# Reshaping a minibinder's contact surface on a STAS/SEC14 domain protein

The target is a STAS/SEC14 domain-containing protein from unclassified Sphingomonas; the chain shown may be one domain of it. The binder is a 65-residue minibinder. Every structure and every binding outcome described here is computed, not measured in a laboratory.

Target sequence: MYKVVVDRSHAMVNVVAEGFVTEAEIGEAAGALHGAIRSLGERAGSHVTLYDFARLDIASPKVLARFATYFTDPIYSAIWARRVALVTGSPLVHLQMARVRSDRVNLRVFDDRRAAIAWLLGRATVH

Starting binder sequence: EYVDPRDGKFTPAHLRFLEENVDLDELFRFALDGEPPEPGSPLDRFFAKNPEYREYVERLIRARR

Computed backbone of the complex, before any changes:
């Protein structure tokens, strides 16, 4: 399952995913994320995004490959952010997310939600 | 939290070892499909030294079925 929540005070979009996510669900989540970003108006693109995967199970190869394209293929530039944090809750998901790379998007993987938010908002500049 | 709360042994050092030394596609096939690691592979040897991590993965496989 997934949920998208907007924190307007910080220009932050939170994408929560839990359990085993299907290819259909990742597509639906991308559409919902796009809608949430558009709701930020002029701040869209200068916002930050938190992917809260604390309760996410291991992804299939197809889901992981599609997720990775969301950060590398320019046709998805409408859902990119100034900074992207991925928060992991399991060692397997951490290893999967650590393989997600982008030359276009400033993306980092965390095991601590508070550290991720501090980095997204520019309060903590070090790892 | 990517540390298993019940045994507390899934450390950053072990994650780094897996990333640097193990065919992660083999690990993910095991975790998704139950396909056991190749005998003698770095992953097989890692599980031999760290049986609690193999048990953790096997629990995840069972929980999905």
């Amino acid at each position: 399952m997934y949920k998208v929540v907007v924190d307007r005070s910080h220009a932050m979009v939170n994408v929560v995913a839990e359990g085993f996510v299907t290819e259909a669900e990742i597509g639906e989540a991308a559409g919902a994320l796009h809608g949430a970003i558009r709701s930020l108006g002029e701040r869209a693109g200068s916002h930050v995004t938190l992917y809260d995967f604390a309760r996410l199970d291991i992804a299939s190869p197809k889901v992981l490959a599609r997720f990775a394209t969301y950060f590398t293929d320019p046709i998805y530039s409408a859902i990119w952010a100034r900074r992207v944090a991925l928060v992991t809750g399991s060692p397997l998901v951490h290893l999967q997310m650590a393989r997600v790379r982008s030359d276009r998007v400033n993306l980092r993987v965390f095991d601590d939600r508070r550290a991720a938010i501090a980095w997204l908002l520019g309060r903590a500049t070090v790892h | 939290e990517y540390v298993d709360p019940r045994d507390g042994k899934f450390t950053p050092a072990h994650l780094r070892f897996l990333e640097e030394n193990v065919d992660l596609d083999e690990l993910f096939r095991f975790a998704l499909d139950g396909e056991p690691p190749e005998p003698g592979s770095p992953l097989d040897r890692f599980f031999a030294k760290n049986p609690e991590y193999r048990e953790y993965v096997e629990r995840l496989i069972r929980a999905r079925r």

## The site

The target offers a mostly greasy surface with polar edges. Its helices contribute Pro61, Pro91, Leu92, Leu95, Gln96 and Arg99, and its loops contribute Phe20, Ile58, Ser60 and Ser90. In the starting design, binder helix 1 lies against target Leu95 through Leu15, Leu18 and Glu19. Helix 2 brings Leu24, Asp25, Leu27, Phe28 and Leu32, while helix 4 adds Tyr56, Val57 and Arg64. Tyr2 and Phe10 reach the target from the loop before helix 1.

The starting design is the first reference. Each trial is compared with the current reference, and a variant replaces it only if it is predicted to do better.

## The loop before helix 1, and helix 4

Trial 1 combines E1Y, Y2K and Y56I. In the reference, Glu1 has no lasting contact with the target, Tyr2 rests on target Ser90, and Tyr56 on helix 4 covers Pro91 and Leu92. The variant underperforms in silico, so the reference stays. Neither Lys2 nor Ile56 keeps a steady target contact, and Tyr1 gains none. Leu60 picks up Pro91 and Leu92, but Leu27 lets go of Leu92. The loss of two aromatic contacts probably contributes, though the three substitutions cannot be separated.

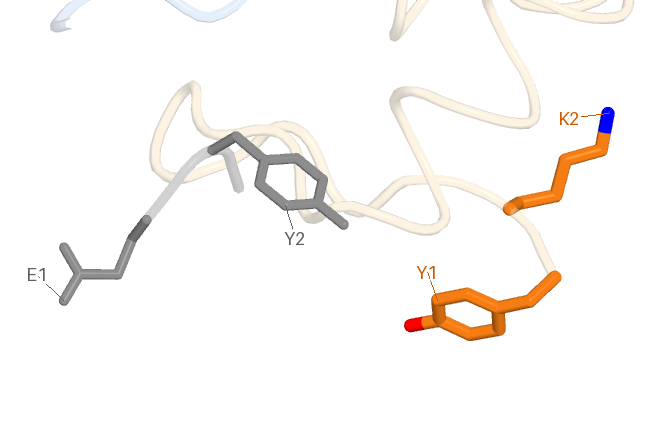
Close-up of Y2K and E1Y, with old side chains in gray and new ones in orange; no target residue, which would be blue, is close enough to be drawn. Only one of the repeated predictions is pictured each time, with dashes for its possible hydrogen bonds; the text follows the consensus of the predictions, so the two can differ.

## Helix 1 over Leu95

Trial 2 combines E1D, L15Q and L27D. Leu15 touches target Leu95 and Leu27 touches target Leu92, while Glu1 remains free of the target. The set is predicted to diminish binding severely, and the reference is unchanged. The variant has no reliable modelled placement, so its new contacts cannot be read. A likely factor is the placing of polar or charged groups against two leucines.

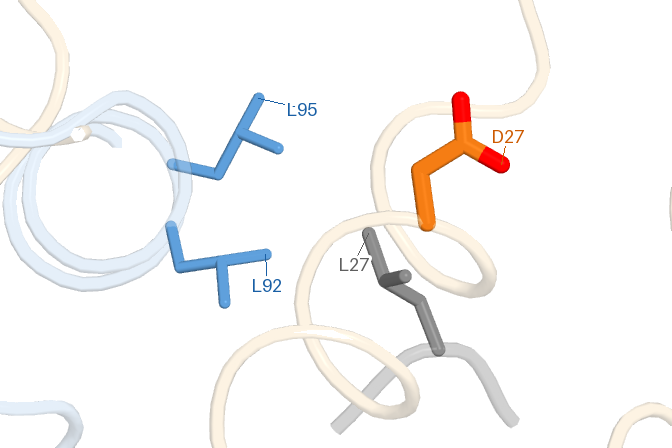
Close-up of L27D, laid onto the earlier design's pose, with target Leu92 and Leu95.

Trial 3 makes one substitution, L15M, at the same helix 1 position, where Leu15 meets only Leu95. The variant outperforms the reference in silico and becomes the new reference. Met15 still touches Leu95 and now also reaches target Pro91 and His94. Methionine's longer, still greasy side chain plausibly explains the wider contact, and because the substitution is alone, the predicted gain belongs to it.

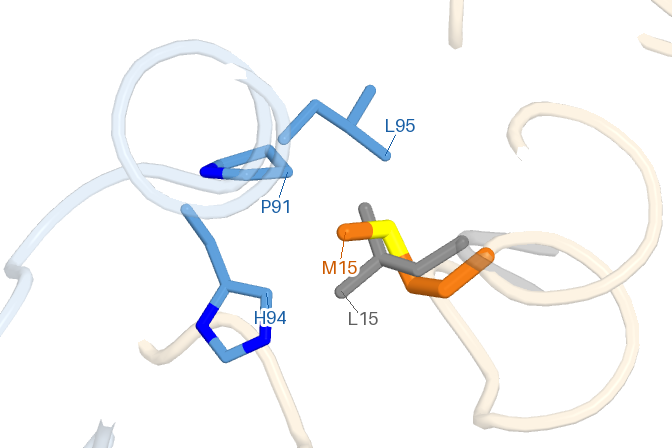
Close-up of L15M, with target Pro91, His94 and Leu95.

## Helices 2 and 4, from Arg99 to Leu92

Trial 4 pairs L24Y on helix 2 with Y56W on helix 4. Leu24 only grazes target Leu95 and Arg99; Tyr56 covers Pro91 and Leu92. Together they are predicted to strengthen binding, and the pair is carried forward. Tyr24 now makes firm contact with Leu95, Gln96 and Arg99, and Trp56 holds the same two residues as before. Phe28 gains Leu92 but leaves Arg99, Arg64 gains Ile58, and the salt bridge between binder Asp25 and target Arg99 disappears. Larger aromatic surfaces may outweigh that lost bridge, but the pair shares any credit.

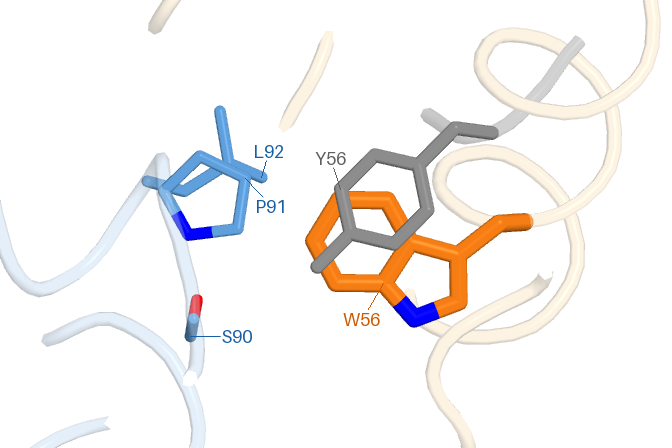
Close-up of Y56W, with target Ser90, Pro91 and Leu92.

Trial 5 combines Y2T, L18K and R64P. In the current reference, Tyr2 lies on target Arg55 and Leu18 on Leu95. Arg64, on helix 4, touches Phe20 and Ile58 and forms a salt bridge with Asp57. A large predicted loss follows, and the reference is kept. No dependable pose is available to show what the new residues do. One probable contributor is the removal of Arg64's positive charge, which ends its pairing with Asp57.

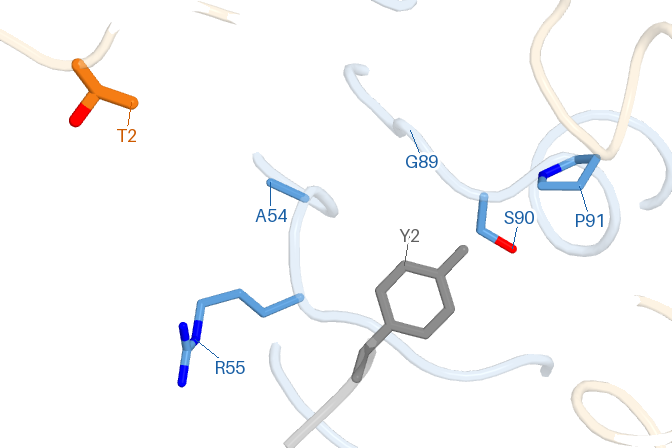
Close-up of Y2T, laid onto the earlier design's pose, with target Ala54, Arg55, Gly89, Ser90 and Pro91.

Trial 6 combines M15I, E19A and Y24L. Met15 spans Pro91, His94 and Leu95, Glu19 sits against Leu95, and Tyr24 covers Leu95, Gln96 and Arg99. The variant is expected to reduce affinity by a wide margin and is not carried forward. Ile15 keeps only Leu95, while Ala19 and Leu24 make no more than slight contact. The whole binder also shifts: the Asp25–Arg99 salt bridge returns and Phe28 regains Arg99 but loses Leu92, while Leu32 gains Ala59 and loses Phe20 and Pro61. Smaller side chains likely leave less contact surface, and the restored salt bridge does not make up for it in the prediction.

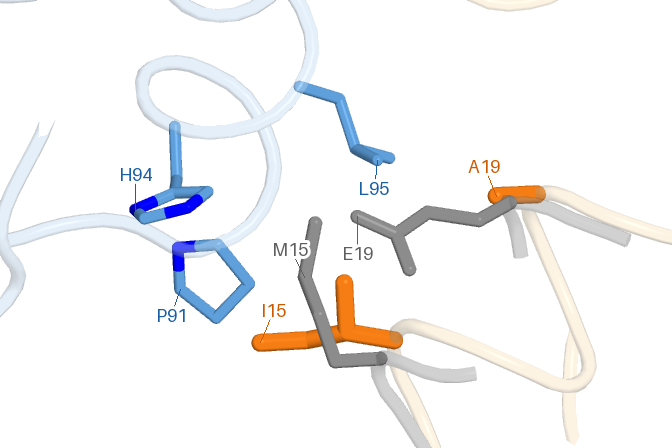
Close-up of M15I and E19A, with target Pro91, His94 and Leu95.

Trial 7 pairs Y53H with V57I, both on helix 4. Tyr53 has no steady contact with the target, and Val57 just brushes Leu92. The pair is predicted to boost binding and becomes the reference. His53 still stays clear of the target, but Ile57 now sits firmly against Leu92, and Arg6 in the binder's loop gains Gly89. Isoleucine's extra bulk is a reasonable explanation for the firmer contact, although the contribution of Y53H remains unknown.

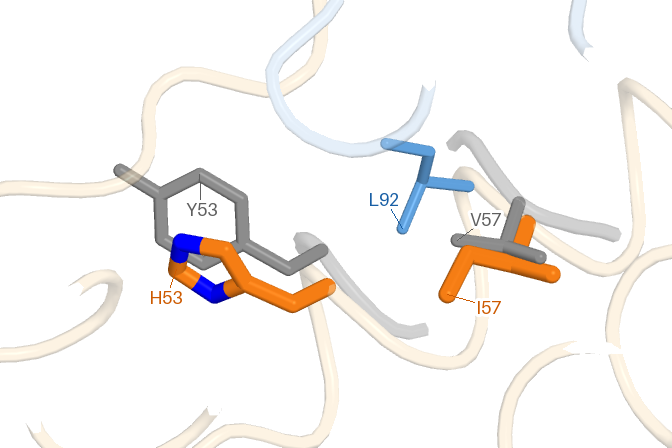
Close-up of V57I and Y53H, with target Leu92.

## Around Pro91 and Leu95, with helix 2 alongside

Trial 8 pairs F10M in the loop with E19Q on helix 1. Phe10 touches target Pro91, and Glu19 touches Leu95. The variant falls far behind the reference in silico, which therefore stands. Its modelled placement is too uncertain to reveal new contacts, and the old ones alone do not explain the size of the loss.

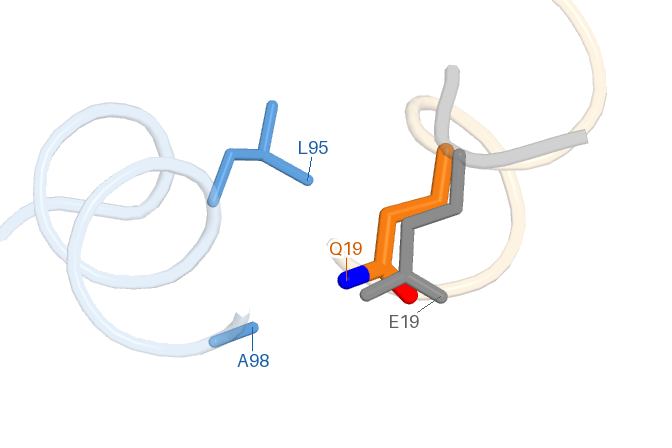
Close-up of E19Q, laid onto the earlier design's pose, with target Leu95 and Ala98.

Trial 9 pairs M15K on helix 1 with A31I on helix 2. Met15 holds Pro91, His94 and Leu95, whereas Ala31 has only marginal contact with Ile58 and Leu92. This pair is predicted to weaken binding greatly, leaving the reference in place. The model does not settle on a trustworthy pose. Lysine's charge is a poor match for the greasy surface Met15 covers, which may account for part of the loss.

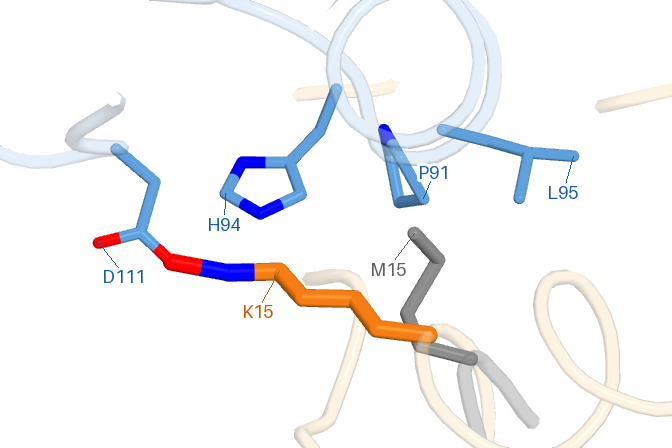
Close-up of M15K, with target Pro91, His94, Leu95 and Asp111.

Trial 10 pairs E19T with L32F. Glu19 rests on Leu95, and Leu32, on helix 2, touches Phe20, Ile58, Ser60 and Pro61. The result is another large predicted loss, and the reference does not change. Again, the new contacts are unresolved. Phenylalanine is bulkier than leucine and may crowd this spot, but E19T could also contribute.

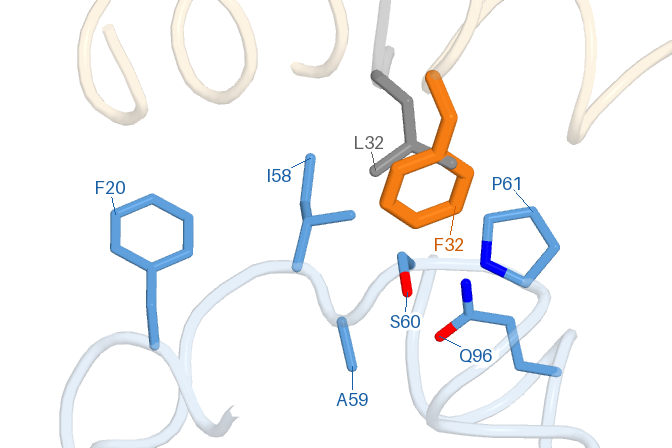
Close-up of L32F, with target Phe20, Ile58, Ala59, Ser60, Pro61 and Gln96.

Trial 11 combines Y2R, F10M and E19Q. Tyr2 hydrogen-bonds to target Arg55, Phe10 touches Pro91, and Glu19 touches Leu95. The variant is expected to reduce affinity, so the reference is retained. Met10 and Gln19 hold the same target residues as their predecessors, but Arg2 finds no stable contact and Phe28 loses Leu95. Arginine shares Arg55's positive charge, which may discourage it from settling there.

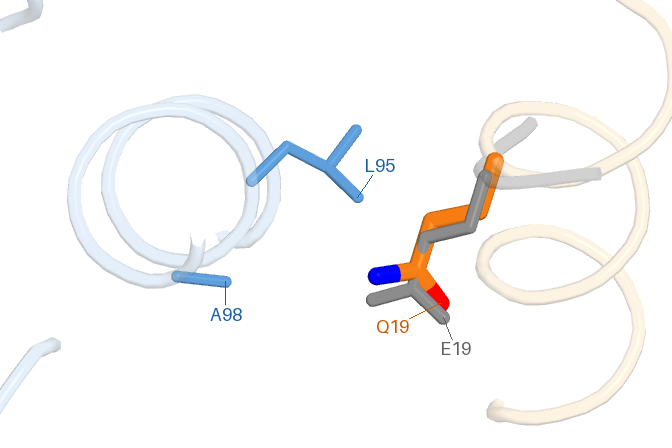
Close-up of E19Q, with target Leu95 and Ala98.

## Leu32, Phe28 and Arg64 around Ile58

Trial 12 pairs L32V with R64Y. Leu32 contacts Phe20, Ile58, Ser60 and Pro61. Arg64 contacts Phe20 and Ile58 and bridges to Asp57. The pair severely underperforms in silico and is dropped. No credible pose shows the replacements at work. Tyrosine cannot supply arginine's positive charge to Asp57, a likely part of the problem alongside valine's smaller size.

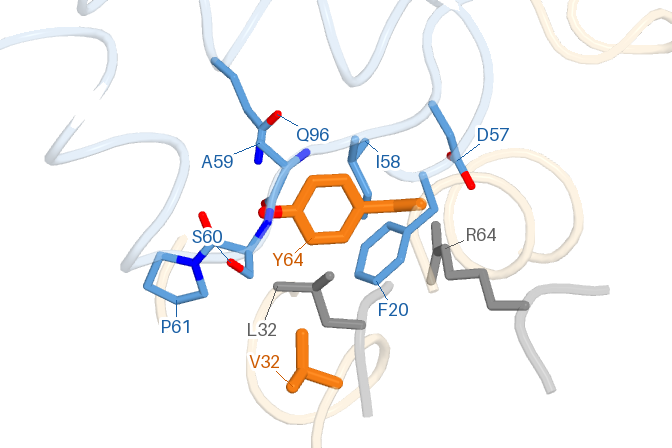
Close-up of R64Y and L32V, laid onto the earlier design's pose, with target Phe20, Asp57, Ile58, Ala59, Ser60, Pro61 and Gln96.

Trial 13 combines L27F, F28D and R64Y. Leu27 meets Leu92, Phe28 lies among Ile58, Leu92, Leu95 and Gln96, and Arg64 has the contacts just described. Binding is predicted to diminish heavily, and the reference remains. The variant's position on the target is unresolved. F28D exchanges a greasy ring for a negative charge beside three greasy residues, a probable contributor.

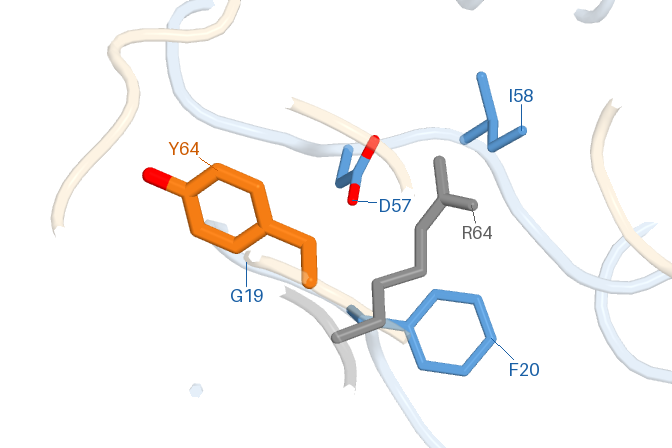
Close-up of R64Y, laid onto the earlier design's pose, with target Gly19, Phe20, Asp57 and Ile58.

## The loop and helices 1 and 2

Trial 14 combines F10M, H14Q and E19Q. Phe10 touches Pro91 and Glu19 touches Leu95, while His14, on helix 1, has no steady target contact. The trio is expected to enhance affinity and becomes the reference. Met10 and Gln19 keep the old contacts, Gln14 remains off the target, and Trp56 gains Ser90. Trial 8 tests F10M and E19Q against the same reference without H14Q and gives a large predicted loss, so H14Q appears to matter in this setting. The contacts do not show why.

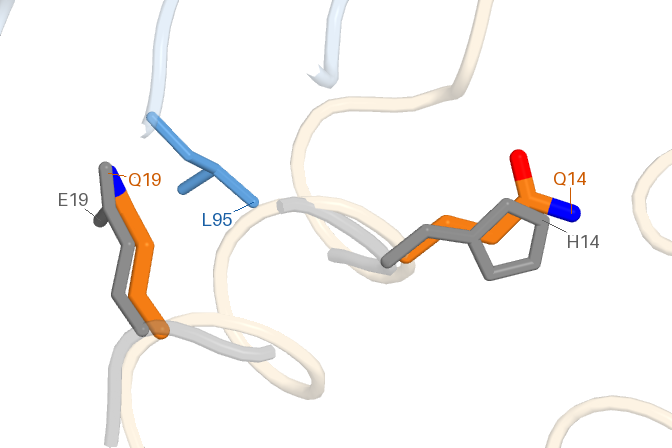
Close-up of E19Q and H14Q, with target Leu95.

Trial 15 pairs F28W on helix 2 with L60I on helix 4. Phe28 touches Ile58, Leu92, Leu95 and Gln96; Leu60 merely skims Asp57. A steep predicted loss rules the pair out as a new reference. Trp28 keeps Leu92, Leu95 and Gln96 but gives up Ile58, and Ile60 is no closer to Asp57. Elsewhere, Pro5 loses Arg55, Arg6 is no longer near Arg55, and Tyr24 loses Gln96. Tryptophan's greater bulk may disturb the fit.

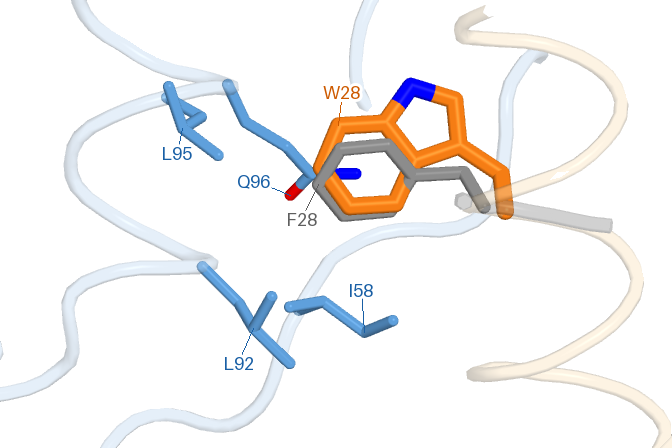
Close-up of F28W, with target Ile58, Leu92, Leu95 and Gln96.

Trial 16 pairs P5S in the loop with L18E on helix 1. Pro5 touches Arg55 and Ser90, and Leu18 touches Leu95. The variant is predicted to weaken binding drastically, and the reference is kept. Its pose is not reliable enough to interpret. Glutamate's charge is ill suited to greasy Leu95, a plausible partial cause.

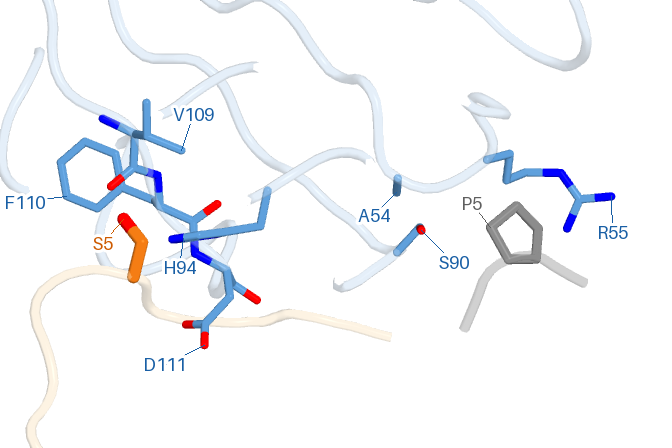
Close-up of P5S, laid onto the earlier design's pose, with target Ala54, Arg55, Ser90, His94, Val109, Phe110 and Asp111.

Trial 17 pairs M10E in the loop with Y24R on helix 2. Met10 rests on Pro91, and Tyr24 touches Gln96 and Arg99. The outcome is a large predicted loss, with no change of reference. The new side chains cannot be placed with confidence. Y24R sets a second positive charge near Arg99, where repulsion may contribute.

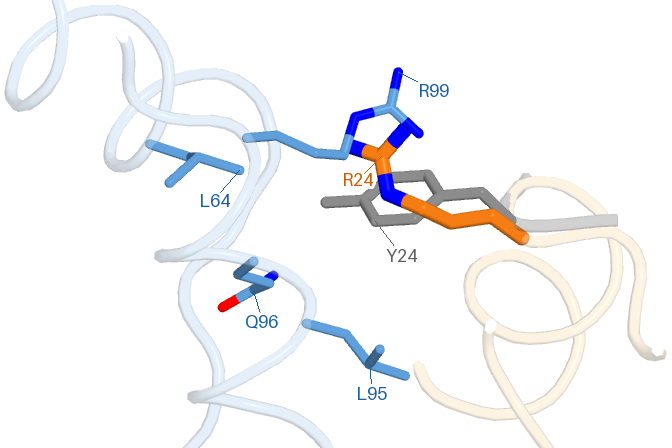
Close-up of Y24R, laid onto the earlier design's pose, with target Leu64, Leu95, Gln96 and Arg99.

## The final design

The variant from trial 14 is the overall best. It carries F10M, H14Q, L15M, E19Q, L24Y, Y53H, Y56W and V57I, and shows a large predicted gain over the starting design, with a confidently modelled interface.

Final binder sequence: EYVDPRDGKMTPAQMRFLQENVDYDELFRFALDGEPPEPGSPLDRFFAKNPEHREWIERLIRARR

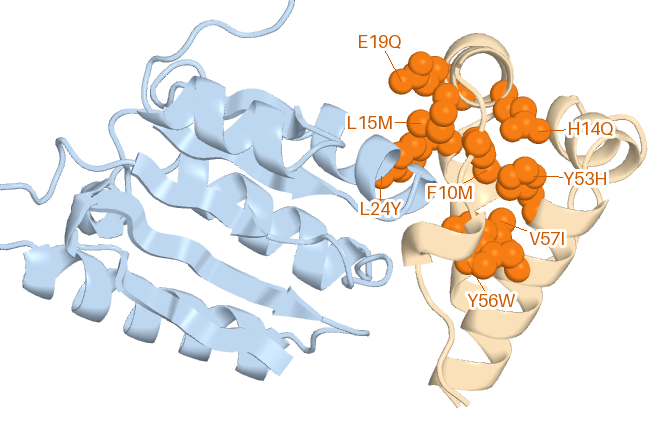
The whole final complex, with the target in pale blue, the binder in pale orange, and the side chains that differ from the start as orange spheres.

## What this target wants from a binder

The predictions favor a greasy core against Leu92 and Leu95. Position 15 gives the clearest lesson: methionine improves on leucine by itself, while glutamine, isoleucine and lysine all appear in losing combinations. Leucine at 18 and 27 and phenylalanine at 28 also look worth keeping, since every set that replaces them loses. Isoleucine at 57 and tryptophan at 56 appear in favored designs, but each arrives with a partner.

At the edges, the predictions favor tyrosine at 24, near Gln96 and Arg99, and arginine at 64, which pairs with Asp57. They also favor tyrosine at 2, near Arg55, and leucine at 32, near Ile58 and Pro61. Their replacements lose in every trial, though always alongside other substitutions. A salt bridge is not a goal in itself: the one between Asp25 and Arg99 vanishes in a favored design and returns in a disfavored one.

The main things to avoid are charges against the leucines and extra positive charge near Arg55 or Arg99. Positions 10 and 19 call for caution, because F10M and E19Q lose as a pair yet win with H14Q. Substitutions are best judged in the company they keep, even when one of them never touches the target.